# Redesigning a nanobody against ClpS

On ClpS, the adaptor protein of the ATP-dependent Clp protease, this nanobody covers a patch of helices and neighboring loop. The helices expose phenylalanine, leucine and methionine side chains, with acidic residues around them. This ClpS comes from Bacteroidota.

Target sequence: MNTPHIHIYAAVKPEEEHDVDVLTDVQQPWSLIVWNDEVNTFDWVIETLVDVCGHSEEQAEQCALMIHFKGKYAVKNGDYDTLKPMCDAITERGIGATVETVADK

Starting nanobody: EVQLVESGGGLVKPGGSLRLSCAASGFSLSSKINAWFRQAPGKEREFVSAISTSGVTDYADSVKGRFTISRDNAKNSLYLQMNSLRAEDTAVYYCAATDRDKFPSEMDYWGQGTLVTVSS

Every structure and outcome here is a computer prediction, and none has been confirmed by experiment. Numbering runs sequentially along each chain and follows no antibody scheme.

At the start, binder residues I33, A35, F37, F47, A50 and M107 gather around target F69. The binder's CDR2 loop meets the helix carrying target E61, L65 and M66, while CDR3 reaches the stretch from target E38 to D43. Each variant is built on and compared with the reference, meaning the best design so far.

## S52→F

The computed result for S52→F is far weaker binding. In CDR2, the small serine hydrogen-bonds to target E61. Phenylalanine removes the hydroxyl and adds a bulky ring, either of which could be costly. The variant has no reliable predicted placement, so its contacts are unknown, and the change is dropped.

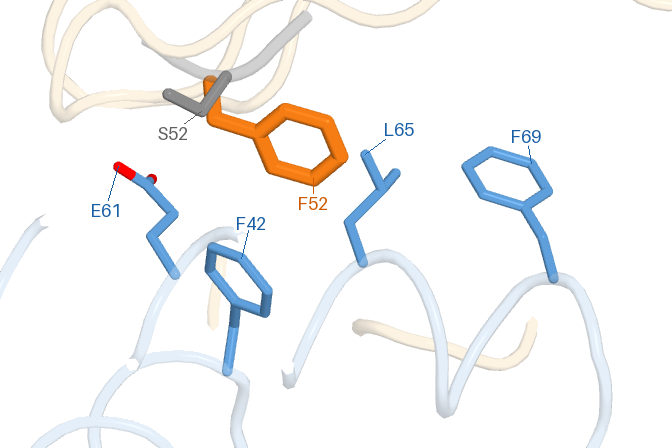
S52→F near target F42, E61, L65 and F69, with the old side chain gray, the new one orange and target residues blue. Here and below, any dashes link polar atoms that lie close in one sampled model; a bond that most other predictions lack is treated as absent in the text.

## S54→G, D58→L and F103→I

When S54→G, D58→L and F103→I enter the reference, predicted binding is essentially unchanged. In CDR2, glycine gives up a hydrogen bond to target E61, while leucine extends position 58's contact from target M66 to L65 and F69. In CDR3, isoleucine rests against target E38 and V39, as phenylalanine does. A packing gain may offset the lost bond. The reference stands.

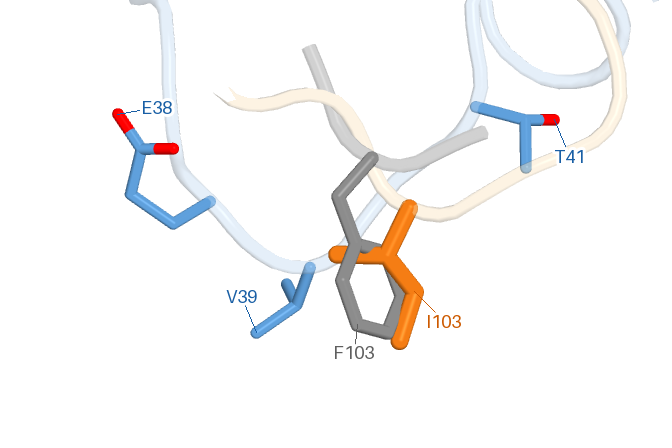
F103→I beside target E38, V39 and T41.

## P104→D

Under P104→D, the modelled interface becomes neither stronger nor weaker. The CDR3 proline only grazes target E38 and H68, whereas aspartate makes a backbone hydrogen bond to H68. Binder F103 gains contact with target V45, A64 and I67, but binder R100 loses its packing against target F42 and its backbone bond with D43. The loop appears to trade one grip for another, and proline stays.

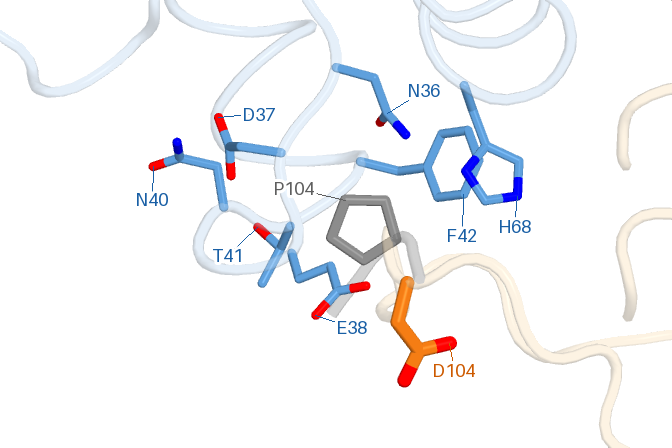
P104→D among target N36, D37, E38, F42 and H68.

## T98→V, F103→I and P104→T

Checked in silico, T98→V with F103→I and P104→T looks like a wash. Within CDR3, valine settles against target F42, which threonine only brushes, and isoleucine keeps target V39 but loses E38. Position 104 goes from glancing contact to hydrogen bonds with target N36, D37, N40 and H68. These bonds bring no net benefit, perhaps because polar groups must shed water to form them. None of the changes is kept.

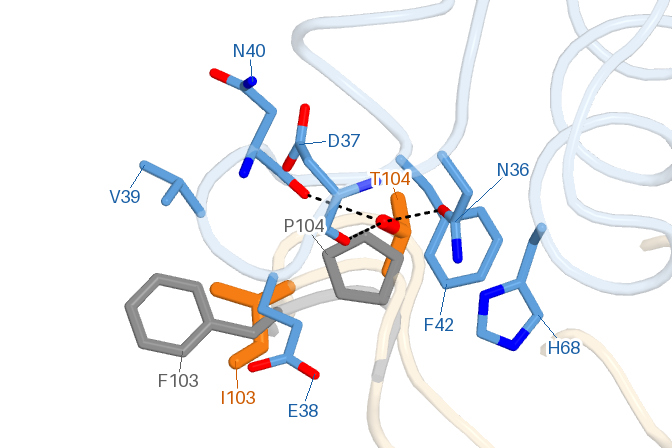
F103→I and P104→T with target N36 through N40, F42 and H68.

## S54→D

Following S54→D, predicted binding is reduced. The CDR2 serine hydrogen-bonds to target E61, and aspartate would put a negative charge beside that acid. Repulsion is a plausible cause, though the variant's placement is too uncertain to show it. Serine stays.

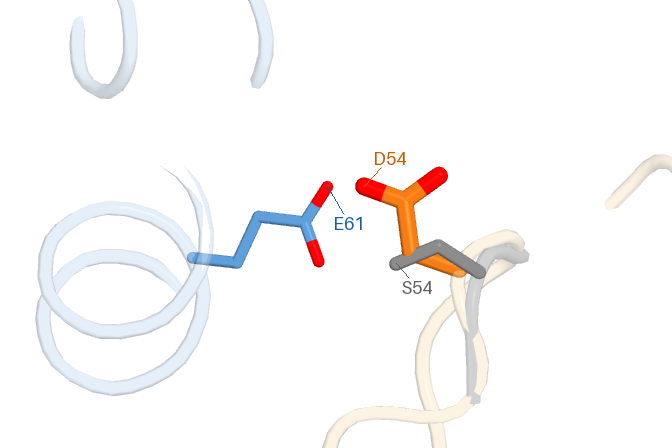
S54→D near target E61, with the variant laid onto the earlier design's pose.

## S54→R, T98→S and R100→K

Swap in S54→R, T98→S and R100→K, and the nanobody is expected to bind much like the reference. R54 replaces serine's hydrogen bond with salt bridges to target E57 and E61, while S98 loses a faint touch on target F42. In CDR3, K100 keeps arginine's salt bridge to target D43 but loses the backbone bond there and the bridge to E61. Gains and losses may balance, and the reference holds.

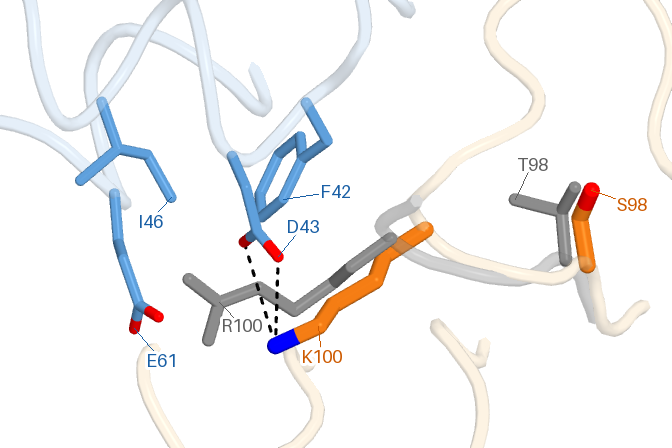
R100→K and T98→S with target F42, D43, I46 and E61.

## V56→F, R100→H and P104→Q

For V56→F, R100→H and P104→Q, the computation gives about the same binding. CDR2 position 56 shifts from target Q62 to E58 and E61. H100 retains just a hydrogen bond to target D43, and Q104 adds a backbone bond to target H68. Arginine's salt bridges thus seem dispensable, unless the other changes compensate. Nothing is carried forward.

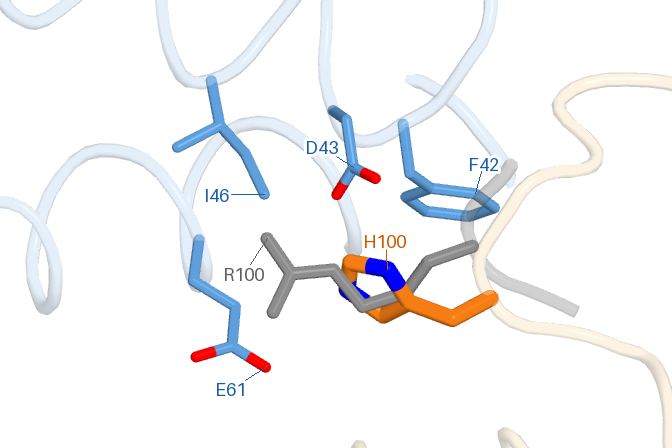
R100→H beside target F42, D43, I46 and E61.

## S52→D

When S52→D is introduced, predicted binding is greatly weakened, and no dependable pose emerges. Aspartate cannot donate serine's hydrogen bond to target E61 and probably repels it. Since a large nonpolar ring also fares badly here, the site seems to suit a small hydrogen-bond donor. S52 is retained.

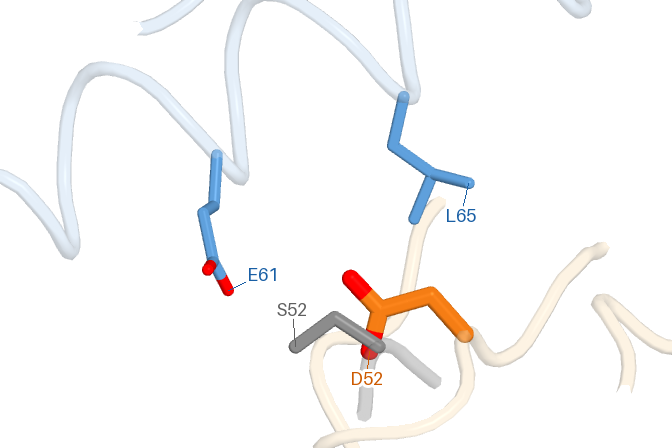
S52→D next to target E61 and L65.

## D99→N

Tested computationally, D99→N makes little difference. This CDR3 position only skims target F42 with either side chain, so removing its charge probably alters little at the interface. The starting design remains the reference.

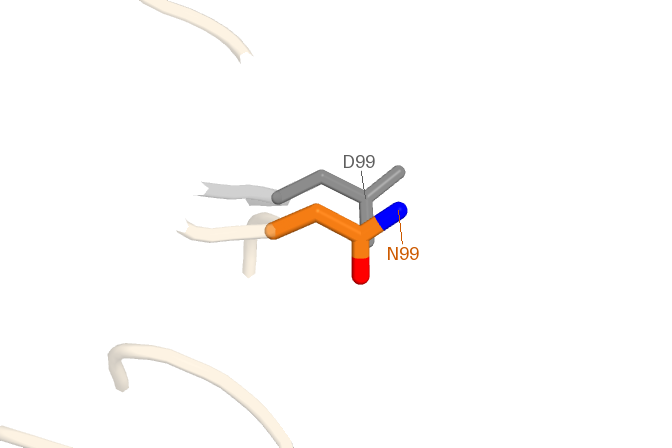
D99→N, with no target residue close enough to draw.

## D58→L, R100→T and F103→I

Following D58→L, R100→T and F103→I, predicted binding is enhanced. Aspartate at 58 touches only target M66, while leucine spreads across L65, M66 and F69, a natural match for that nonpolar surface. T100 gives up arginine's salt bridges but preserves the backbone bonds with target F42 and D43 and also hydrogen-bonds to D43. Position 103 still lies against target E38 and V39.

The same leucine and isoleucine are neutral alongside S54→G, suggesting that threonine, the retained S54, or both matter. All three changes go into the new reference.

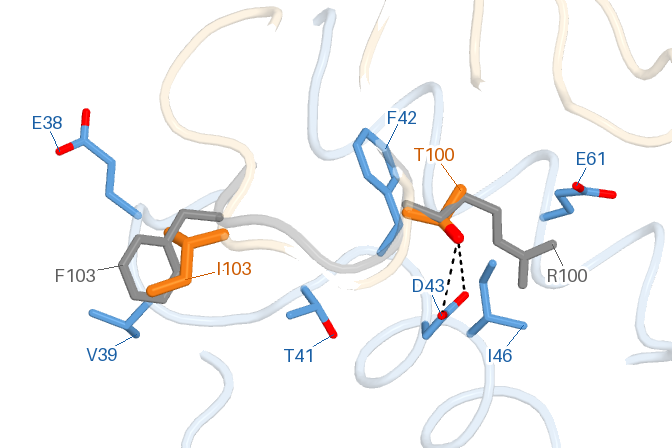
R100→T and F103→I with target E38, V39, F42, D43 and E61.

## L58→Q, I103→Y and S105→N

Swap in L58→Q, I103→Y and S105→N, and the nanobody ends up a weaker predicted binder. Glutamine keeps target L65 and M66 but loses F69. Tyrosine leaves target E38 and V39 for T41, while CDR3 position 105 still touches E38. Poorer nonpolar packing could explain this, though no single change can be blamed. All are dropped.

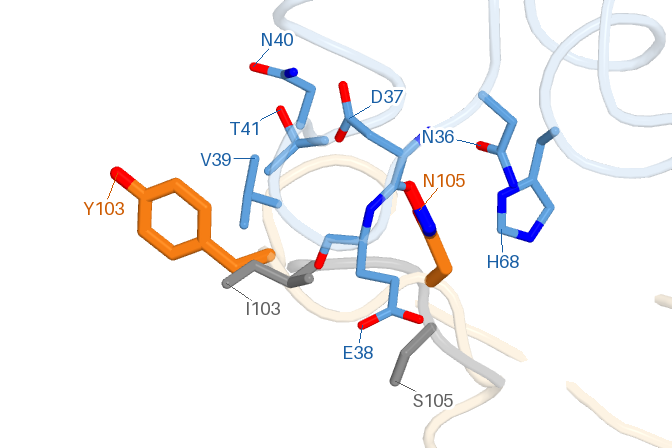
I103→Y and S105→N with target N36 through T41 and H68.

## T100→R

Computed alone, T100→R gives weaker binding. Arginine keeps the backbone bonds with target F42 and D43 and forms salt bridges with D43 and E57. Elsewhere, binder T53 gains a hydrogen bond to target E61, and binder K64 approaches the like-charged target K70. That repulsion, or the cost of ordering a long side chain, may outweigh the bridges. This reversal isolates a benefit of threonine in this background, and T100 stays.

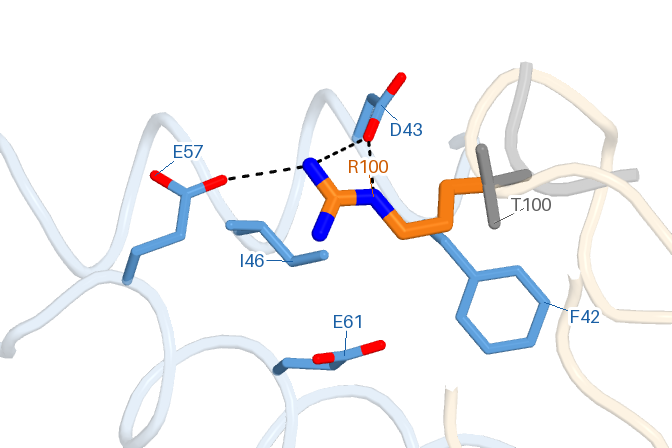
T100→R near target F42, D43, I46, E57 and E61.

## V56→H, D101→N and I103→W

When V56→H, D101→N and I103→W go into the reference, modelled binding falls sharply. Histidine keeps target Q62 but trades valine's nonpolar contact with L65 for E58. Tryptophan, despite its size, hardly reaches target E38 and V39, where isoleucine packs. CDR3 position 101 remains marginal near target T41 and D43. Lost packing at 56 and 103 is a likely cause, and the variant is set aside.

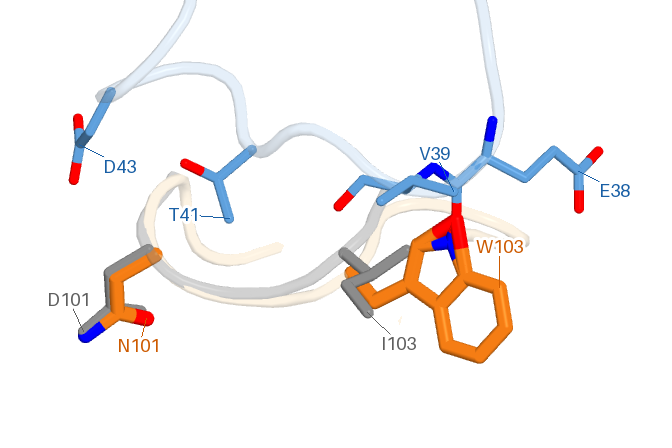
I103→W and D101→N with target E38, V39, T41 and D43.

## L58→K, I103→F and P104→W

Under L58→K, I103→F and P104→W, the predicted interface becomes far weaker, with no trustworthy pose to inspect. Lysine would bring charge to leucine's nonpolar patch, and tryptophan might crowd target F42 and H68, which proline now rests against. Phenylalanine at 103, facing target E38 and V39, is tolerated in the starting design and so seems less suspect. The reference is unchanged.

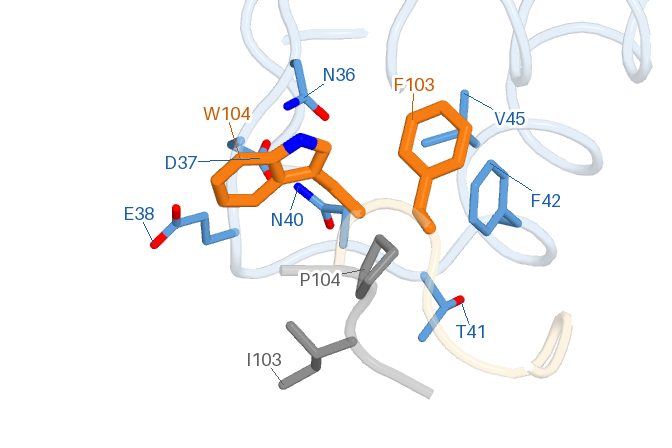
I103→F and P104→W laid onto the earlier design's pose, near target D37, E38, N40, F42 and V45.

## P104→L

Checked in silico, P104→L looks like a downgrade. Leucine lies against target D37 and E38, abandoning proline's contacts with F42 and H68. Binder I103 gains a backbone bond with target N40, but binder Y59 and D61 release target K70, and binder T100 loses its backbone bond with target D43. A nonpolar side chain against two acids may be poor compensation. Leucine is not kept.

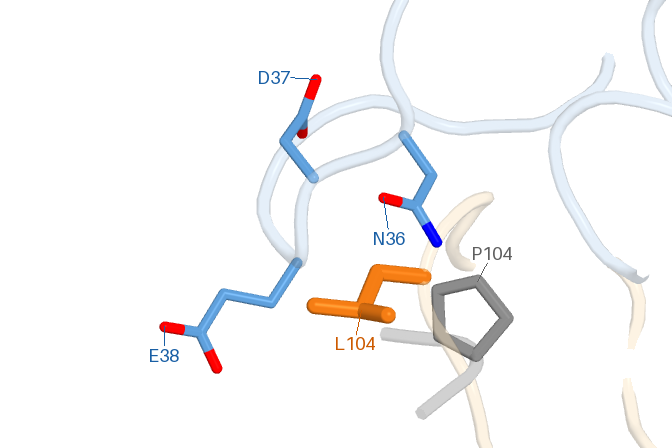
P104→L beside target N36, D37 and E38, with the old binder laid onto the new pose.

## D99→G, T100→R and P104→T

Following D99→G, T100→R and P104→T, computed binding is about unaltered. Position 99 stays peripheral, and arginine bridges to target D43 and E61 while losing the backbone bond with D43. T104 exchanges proline's packing for contact with target E38 and adds a backbone bond with D37. Because T100→R alone is unfavorable, the other changes apparently make up for it. The reference holds.

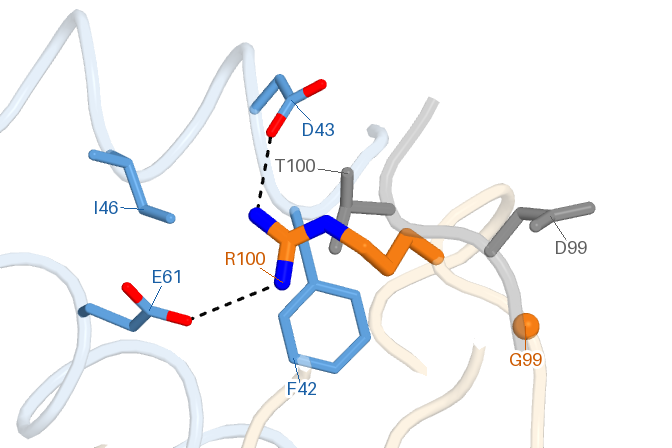
T100→R and D99→G with target F42, D43, I46 and E61.

## P104→D alongside L58, T100 and I103

Swap in P104→D now, and the nanobody ends up a stronger predicted binder. Aspartate leaves target F42 and H68, touches E38 and pairs backbone to backbone with D37. Binder I103 gains backbone bonds with target D37 and N40, and binder S52 meets target L65. The links to target K70 and the backbone bond with target D43 are lost, as with leucine.

An acid beside acids offers no obvious attraction, so the benefit probably comes from loop shape. The same change is neutral in the starting design, so its effect depends on the other changes present. D104 joins the reference.

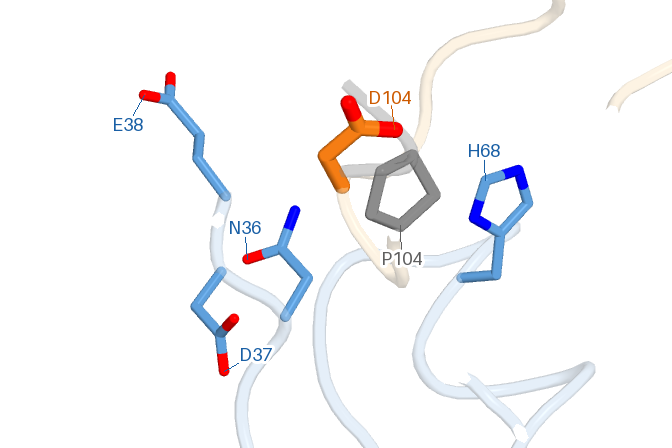
P104→D near target N36, D37, E38 and H68, with the old binder laid onto the new pose.

## A50→Y, S54→E and I103→N

The prediction for A50→Y, S54→E and I103→N is far weaker binding, without a reliable placement. In CDR2, tyrosine may overfill alanine's space against target F69, and glutamate may repel serine's partner, target E61. Asparagine would put a polar group where isoleucine now nestles among target F42, V45, A64, I67 and H68. Any of these could be responsible, and none is kept.

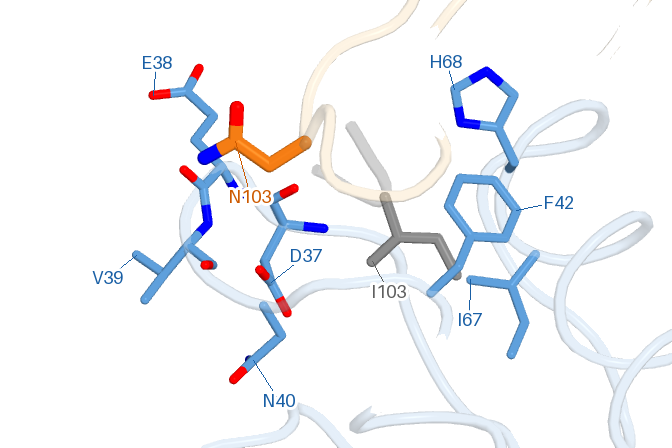
I103→N laid onto the earlier design's pose, near target D37, N40, F42, I67 and H68.

## The resulting design

The best design carries D58→L, R100→T, F103→I and P104→D. Its predicted binding is far better than that of the starting nanobody, with moderate confidence in the modelled interface.

Final sequence: EVQLVESGGGLVKPGGSLRLSCAASGFSLSSKINAWFRQAPGKEREFVSAISTSGVTLYADSVKGRFTISRDNAKNSLYLQMNSLRAEDTAVYYCAATDTDKIDSEMDYWGQGTLVTVSS

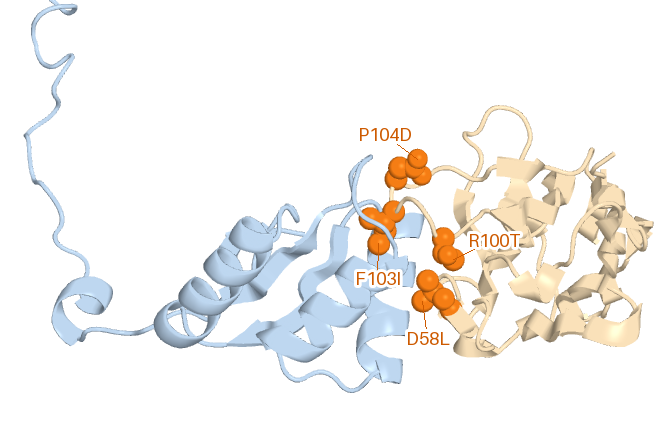
The whole final complex, with ClpS pale blue, the nanobody pale orange and side chains that differ from the start as orange spheres.

## What ClpS wants from a binder

The predictions favor nonpolar cover over target L65, M66 and F69. Binder I33, A35, F37, F47, A50 and M107 surround F69, while V56 and L58 extend the cover along the helix. Variants with polar or charged replacements for V56 or L58 fare worse, though always in company with other changes.

Beside target E61, they favor hydrogen-bond donors at binder 52 and 54. Serine is the best residue tried at 52, while 54 tolerates glycine or arginine in combinations.

In CDR3, they favor backbone pairing and a snug fit over extra salt bridges. Threonine suits position 100, against target F42. Isoleucine at 103 reaches target V45, A64 and I67 when aspartate occupies 104, and that binder segment bonds to the backbone of target D37 and N40.

The predictions argue against acids at binder 52 or 54, a bulky ring at 52 and leucine at 104. Less directly, they also disfavor tryptophan at 103 or 104 and tyrosine or asparagine at 103.